Scientist: The starting design is a 94-residue minibinder against the divalent-cation tolerance protein CutA from Moorena sp. SIO4G3.

The target reads: MKLYYVTLNTTEEASKISKALLEQKLAVCTNWFPITCAYSWEGKIVEEPETVLIIKTQSGYREEIEQVIAKHITYTNLIAEISPESVNSGFMEWLNKDVYPKA

The binder reads: GRWEKYIRELPGGQYRMTLPEESPQGGRVRILIIFDAEGRVRSVTIAEENPEKISPEIVEQAERIKEEVLERNPEFKSQEELIEEIRRILREFN

Predicted complex (target, then binder):
Amino acid sequence: MKLYYVTLNTTEEASKISKALLEQKLAVCTNWFPITCAYSWEGKIVEEPETVLIIKTQSGYREEIEQVIAKHITYTNLIAEISPESVNSGFMEWLNKDVYPKA
Amino acid sequence: GRWEKYIRELPGGQYRMTLPEESPQGGRVRILIIFDAEGRVRSVTIAEENPEKISPEIVEQAERIKEEVLERNPEFKSQEELIEEIRRILREFN
């Protein structure tokens, strides 16, 4: 399996991207959650909301996933592909029923 | 509202400017402006947290600021010029 860790500006973006990925069968399921982004502005540390989107899928969908994301946002931020070292077998069995690896 | 601005650099020479305002009831509105690498407005988005707690006045004000930013379509040649142009827009909503 593959995970994608995606940082976004808003929860609405995460919801729209998730819907598009699921409709196109590029992901089995997704999660998203609010995070705090911290950065420096005018000599002060600013903390403001961002959103992480986690995409759960098979190998071979990277380009298509990136293209869907690019259609829904006007900026570039983090899109990290993660290969888990191991995943519990019950979850893998469920995952393989819904999205097949690209041949 | 006060609409204090924050600017963060994004990959590819883009910028995100954030204009936040909190409702007294605890909801929050953020106006998010994306500037491309050429300094032009790419998008203006209004993000809401706990929208049921946001006063209609704050939402209306955010919509008017969004419309003005899109209409003026400010282009910056430097971060200082961008800040001044947005400050000018915000002053007009007094």
């Amino acid at each position: 399996m593959k995970l994608y860790y995606v940082t976004l500006n808003t929860t609405e973006e995460a919801s729209k991207i998730s819907k598009a990925l699921l409709e196109q069968k590029l992901a089995v399921c997704t999660n998203w959650f609010p995070i705090t982004c911290a950065y420096s502005w005018e000599g002060k540390i600013v903390e403001e909301p961002e959103t992480v989107l986690i995409i759960k899928t098979q190998s071979g969908y990277r380009e298509e996933i990136e293209q869907v994301i690019a259609k829904h946002i006007t900026y570039t931020n983090l899109i990290a592909e993660i290969s888990p070292e191991s995943v519990n077998s019950g979850f893998m069995e469920w995952l393989n029923k819904d999205v097949y690896p690209k041949a | 509202g006060r609409w204090e601005k924050y600017i963060r650099e994004l990959p590819g020479g883009q910028y995100r400017m954030t204009l936040p305002e909190e409702s007294p009831q605890g909801g929050r509105v953020r106006i998010l402006i994306i500037f491309d690498a050429e300094g032009r407005v790419r998008s203006v988005t209004i993000a809401e947290e706990n929208p049921e707690k946001i006063s209609p006045e704050i939402v209306e004000q955010a919509e008017r600021i969004k419309e003005e930013v899109l209409e003026r379509n400010p282009e910056f040649k430097s971060q200082e010029e961008l800040i001044e142009e947005i400050r000018r827009i915000l002053r007009e909503f007094n």

How does it sit?

Colleague: Every structure and binding effect here is computed, with nothing measured. The binder's first strand runs along the target's W41: K5 makes a backbone hydrogen bond to it, and Y6 and I7 rest against it. Binder R8 and R16 form salt bridges with target E50, R16 and T18 engage target E48, and R30 meets target P49. Binder L10, P11, I34 and S43 line the target loop from T74 to N77.

Scientist: What happens with P11Q in a loop, T18A in strand 2 and Q79K in helix 2?

Colleague: The variant comes out behind in the prediction and has no reliable pose. P11 originally leans on target T76 and N77, while Q79 has no steady partner. Alanine cannot supply T18's hydrogen bond to target E48, which may contribute. The starting design stays.

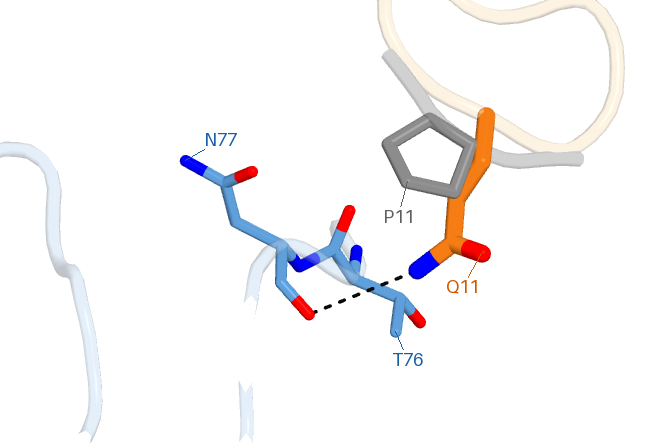
P11Q near target T76 and N77, with the old side chain gray, the new one orange and target residues blue. These views use one predicted model apiece and draw its polar contacts as dashes; a bond that most other predictions lack is treated as absent in the text.

Scientist: And Y6A and I7V in strand 1, with Q14E in strand 2?

Colleague: Predicted affinity increases, making this the working design. A6 keeps the tyrosine's contacts with target W41 and V46 and adds Y39, perhaps because a small side chain lets the strand settle closer. V7 still touches W41. Where Q14 only grazes the target, E14 lies against Y75 and T76 and hydrogen bonds to T76's side chain and backbone. Binder R42 also gains target T74, and R87 pairs with target E42, although K5's backbone bond goes. No single change can take the credit.

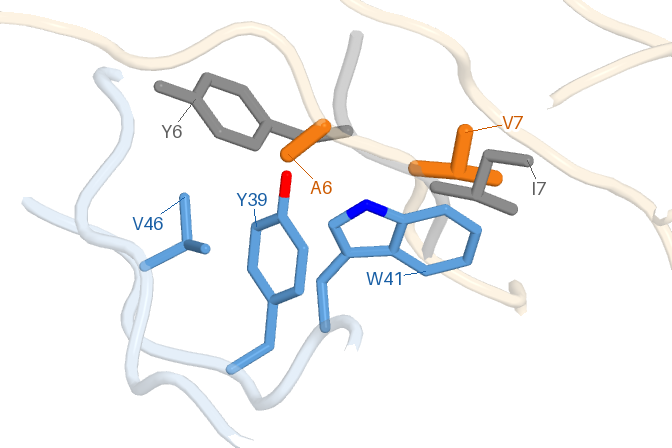
Y6A and I7V beside target Y39, W41 and V46.

Scientist: What about A6P, with V7I and E14Q restoring the original residues?

Colleague: That is a predicted loss. P6 loses target Y39, I7 only brushes W41, and Q14 gives up the bonds to T76. The contacts of binder R42 and R87 disappear too. Proline lacks a backbone NH and often disturbs strands, so it may add to the cost.

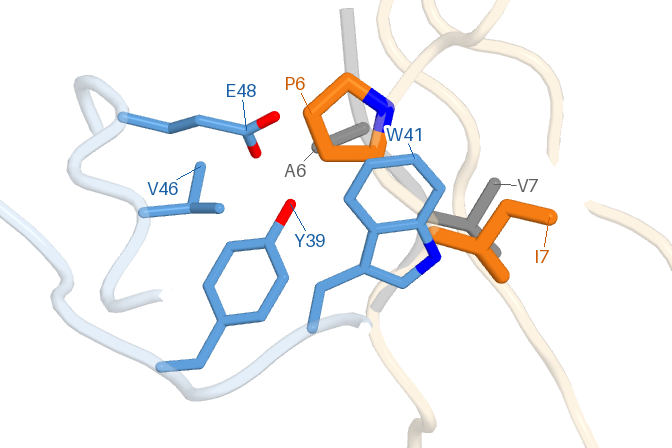
A6P and V7I with target Y39, W41, V46 and E48.

Scientist: Suppose we take K5L in strand 1, with Q79L and I83V in helix 2.

Colleague: This variant is predicted to bind more tightly and becomes the working design. K5 scarcely reaches target W41, whereas L5 rests against it and restores the backbone hydrogen bond. L79 and V83 also meet W41, replacing residues with no steady contact. Surrounding the broad tryptophan ring with nonpolar side chains plausibly explains the gain, even as binder P11 slips off target T76.

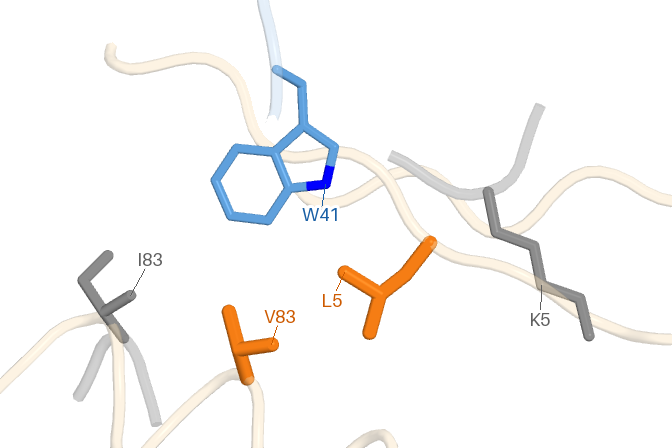
K5L and I83V around target W41.

Scientist: How do E14Q and R16K in strand 2 fare with L32I in strand 3?

Colleague: They are inferior by the score. Q14 bonds to the backbone of target T74 and T76 but loses E14's snug fit and its bond to the T76 side chain. K16 preserves the arginine's links to target N9, E48 and E50, and position 32 remains marginal. Binder R8, L10 and R30 each lose a contact, so the cost may be spread across the interface.

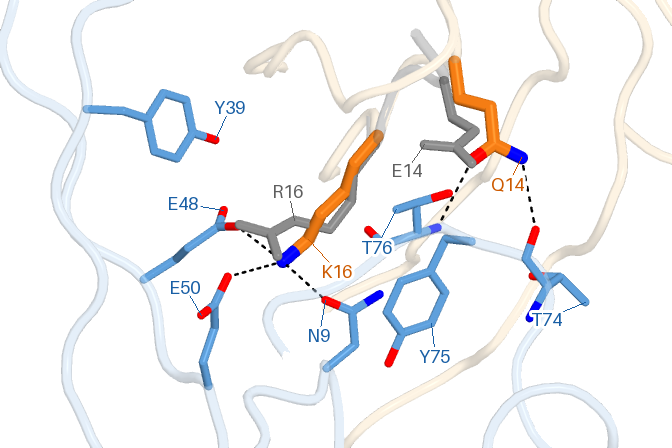
R16K and E14Q with target N9, Y39, E48, E50, T74, Y75 and T76.

Scientist: What do L5A, V7L and L79D do?

Colleague: Predicted affinity decreases sharply. A5 retains the backbone bond to target W41 but no longer covers the ring, and D79 loses contact, while L7 touches W41 as valine does. Shrinking one leucine and replacing another with a charge probably strips away much of the tryptophan's nonpolar shelter.

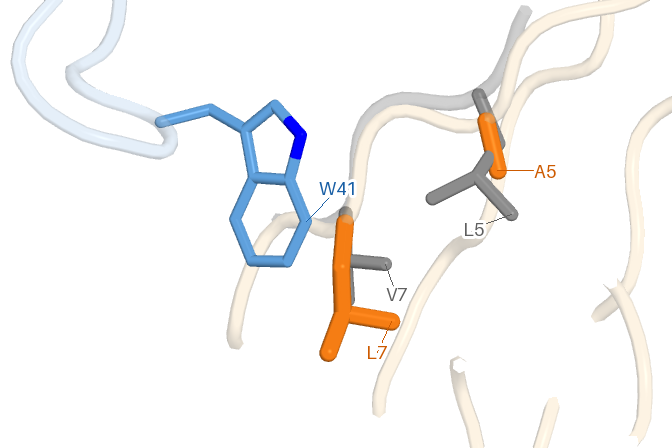
V7L and L5A next to target W41.

Scientist: And V7L alongside Q25D in a loop and R42K in strand 4?

Colleague: The prediction is about level, so the working design stays. L7 maintains contact with target W41, and neither residue at 25 has a steady partner. K42 loses the arginine's backbone bond to target T74, and binder L79 drifts off W41, with little net effect. This suggests V7L is not the main problem in the previous variant.

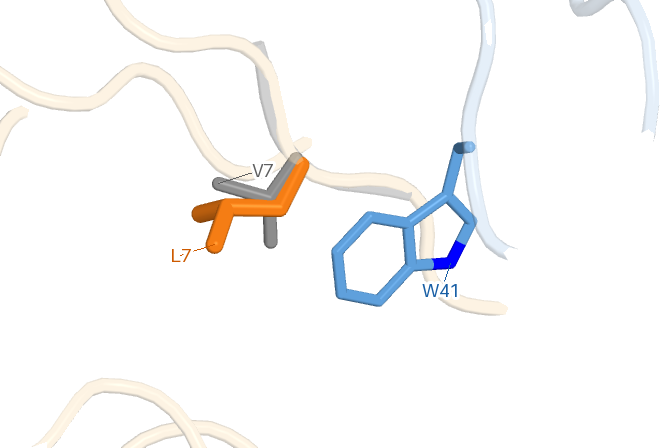
V7L against target W41.

Scientist: What comes of R28E and R30E in strand 3, plus E49Q in strand 4?

Colleague: The variant is predicted to bind more weakly. Binder R30 forms a salt bridge with target E48 and a hydrogen bond to the backbone of P49. E30 still touches P49, but loses both bonds and puts a negative charge near E48, so repulsion is a likely cause. Binder positions 28 and 49 have only glancing contacts to lose.

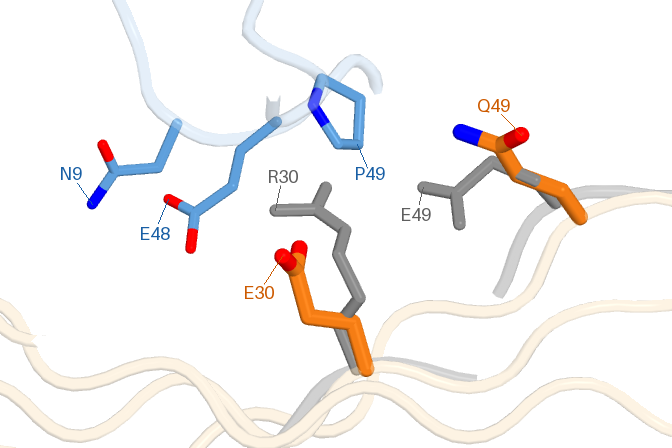
R30E and E49Q near target N9, E48 and P49.

Scientist: Within strand 1, what about L5F, A6G and R8H?

Colleague: Together they give a predicted loss. F5 keeps the backbone bond to target W41 but not the leucine's side-chain fit, so extra bulk does not ensure contact. G6 lacks the methyl group that nestles among target Y39, W41 and V46. H8, shorter than arginine and mostly neutral, retains Y39 but loses C37 and the E50 salt bridge.

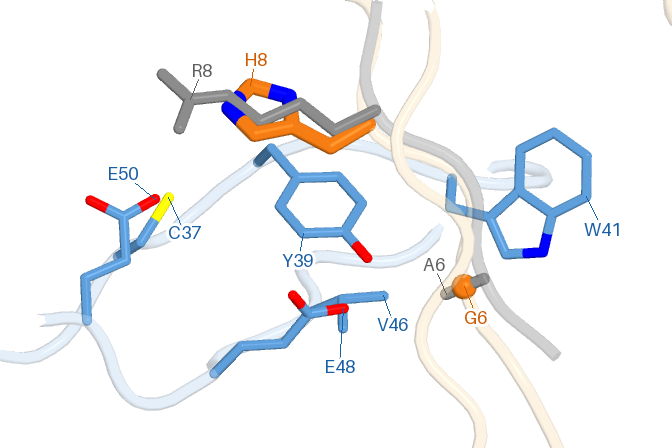
R8H and A6G with target C37, Y39, W41, V46, E48 and E50.

Scientist: How about V7M, R16G and R28Y?

Colleague: That comes out far behind in the prediction, with no dependable placement on the target. V7 normally touches target W41, and R28 is peripheral. Glycine removes the side chain linking binder position 16 to target N9, E48 and E50, and may loosen strand 2, making it my main suspect.

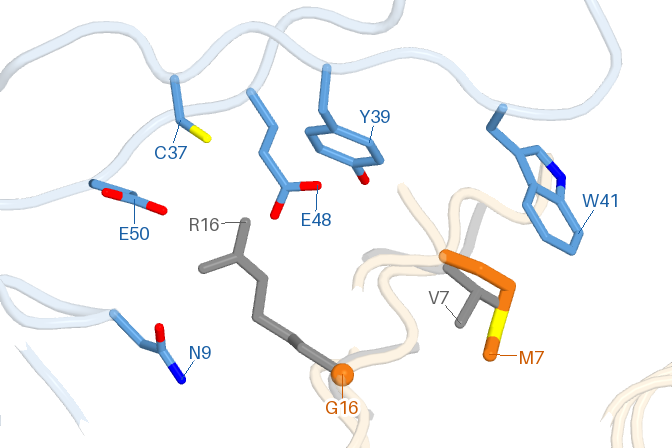
R16G and V7M laid onto the earlier design's pose, with target N9, C37, Y39, W41, E48 and E50.

Scientist: Then R8W, with R30P and I34D in strand 3?

Colleague: The predicted loss is large, and the binding arrangement is uncertain. Both arginines' salt bridges, to target E50 and E48, become impossible. Proline may also distort the strand, and aspartate puts a charge where I34 rests against target Y75. Any of these could contribute.

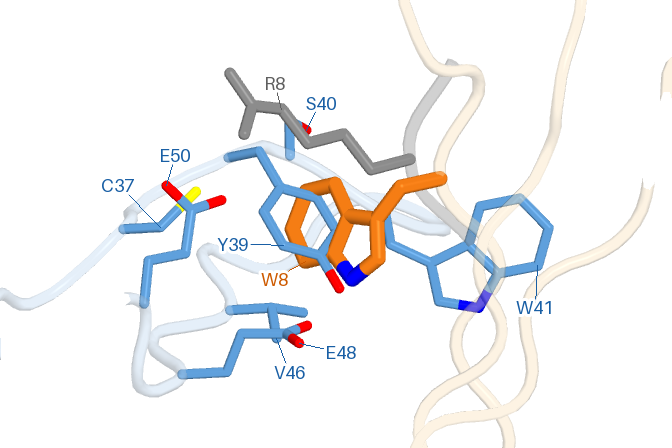
R8W laid onto the earlier design's pose, with target C37, Y39, S40, W41, V46, E48 and E50.

Scientist: What if the changes are R8Y, I34K and R42K?

Colleague: Predicted affinity decreases steeply, and no trustworthy pose emerges. R42K appears in the variant that holds level, which points toward the other two. Tyrosine cannot replace R8's charge beside target E50, and lysine may suit the ring of target Y75 less well than isoleucine does.

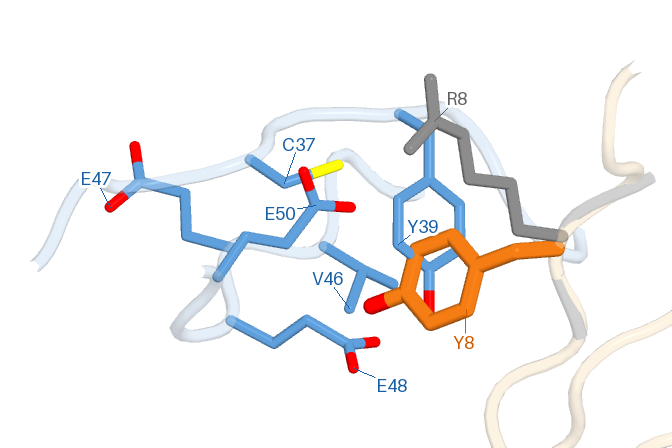
R8Y laid onto the earlier design's pose, with target C37, Y39, V46, E47, E48 and E50.

Scientist: Where do P11K, R30E and L79H land?

Colleague: They are far inferior by the score, and the variant cannot be placed reliably. P11 has only a faint contact with target T76 to lose. R30E again reverses the charge facing target E48, while L79H makes a neighbor of target W41 more polar. The earlier R30E variant loses less, so the accompanying changes probably matter.

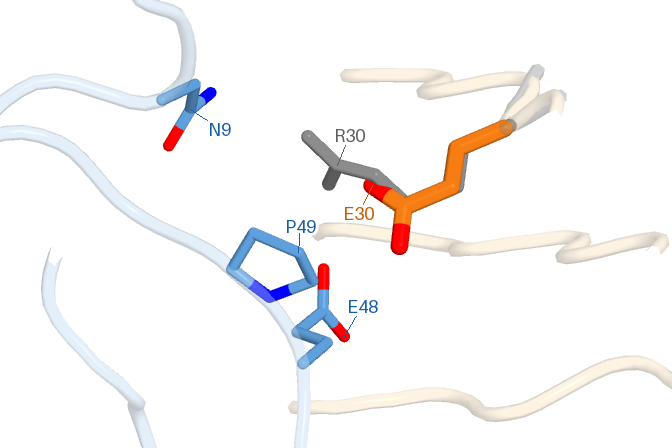
R30E laid onto the earlier design's pose, with target N9, E48 and P49.

Scientist: And R30E with R42F and, in helix 2, R87N?

Colleague: This is predicted to bind much more weakly, with its position unresolved. It removes three binder arginines: R30 by target E48, R42 by the T74 backbone and R87 by target E42. Phenylalanine offers no side-chain hydrogen bond and asparagine no charge, so the losses may compound.

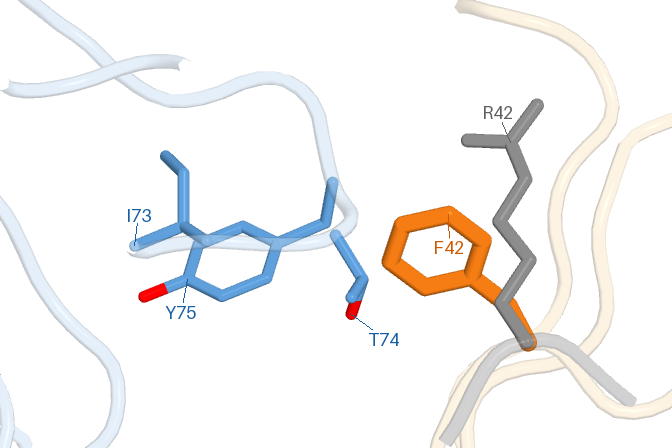
R42F laid onto the earlier design's pose, with target I73, T74 and Y75.

Scientist: What about P11A, L32I and, in strand 2, P20A?

Colleague: The variant comes out ahead in the prediction and is the new working design. A11 settles against target T76, which P11 only skims. Position 20 has no steady target contact either way, and I32, like leucine, just brushes target N9 and T10. Removing prolines might relax the binder's backbone, but the contacts explain little of this gain.

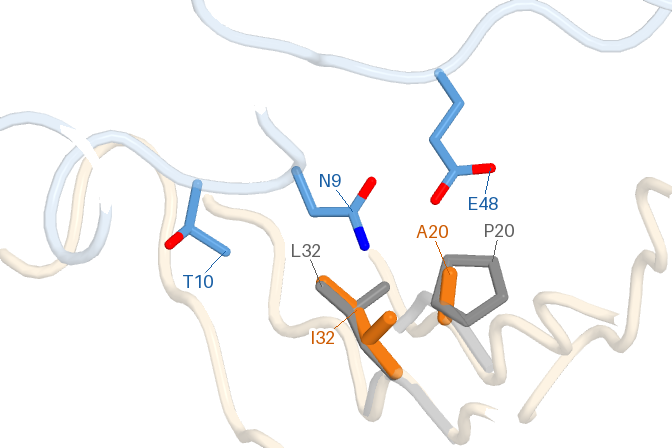
L32I and P20A, with target N9, T10 and E48.

Scientist: How do V7S, I34Q and R87H compare?

Colleague: They bring a large predicted loss. Q34 keeps target Y75 and even adds hydrogen bonds to T76, and S7 still touches W41. However, H87 loses the salt bridge to target E42, while binder R8, L10 and A11 lose C37, Y75 and T76 respectively. The new polar contacts may not repay the cost of shedding water and losing nonpolar surface.

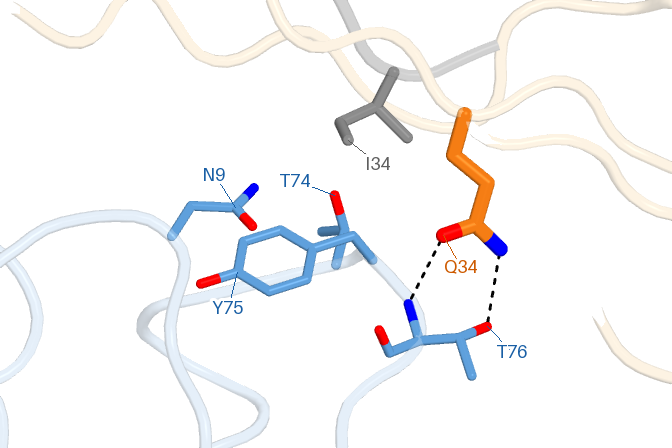
I34Q with target N9, T74, Y75 and T76.

Scientist: And L5V, A11R and E49K?

Colleague: Predicted affinity decreases greatly. V5 holds the backbone bond to target W41 but loses the ring contact, as alanine and phenylalanine do. R11 still touches target T76, while K49 leaves target P49, which binder E49 rests against. Binder L10 and E14 also lose target Y75, and R42 loses its bond to T74, so several regions may share the cost.

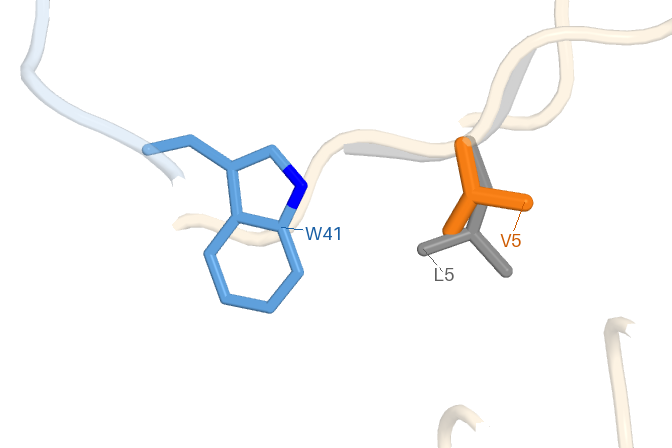
L5V beside target W41.

Scientist: Which design is best overall?

Colleague: The working design carrying K5L, Y6A, I7V, P11A, Q14E, P20A, L32I, Q79L and I83V. It comes out far ahead of the start in the prediction, with a confidently modelled interface.

Its sequence is: GRWELAVRELAGGEYRMTLAEESPQGGRVRIIIIFDAEGRVRSVTIAEENPEKISPEIVEQAERIKEEVLERNPEFKSLEELVEEIRRILREFN

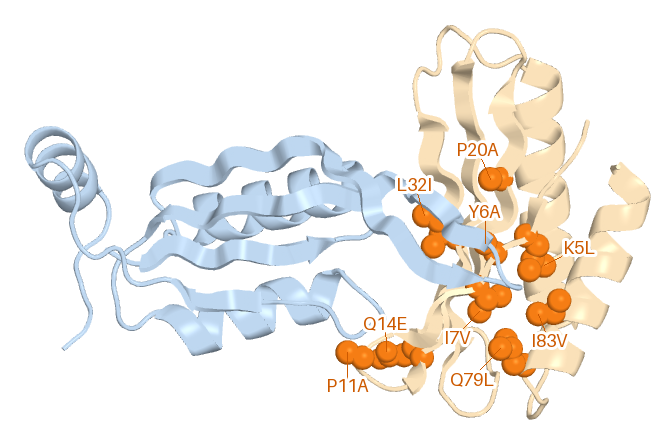
The whole final complex, with the target pale blue, the binder pale orange and side chains that differ from the start as orange spheres.

Scientist: So what does this target want from a binder?

Colleague: The predictions favor nonpolar cover for target W41: leucine at binder positions 5 and 79, valine at 83, valine or leucine at 7, and a small alanine at 6. Around target E48 and E50, they favor positive charge from binder R8, R16 and R30, alongside T18's hydrogen bond, with R87 facing target E42. The target's T74 to T76 loop suits a mixture, with binder L10, A11 and I34 supplying nonpolar contact and E14, R42 and S43 supplying hydrogen bonds.

The predictions disfavor acidic residues facing target E48, polar replacements around W41 or at binder position 34, aromatic rings at binder position 8, and proline or glycine in place of the contacting strand residues. Since every variant combines changes, these preferences are firmer for whole patches than for any one residue.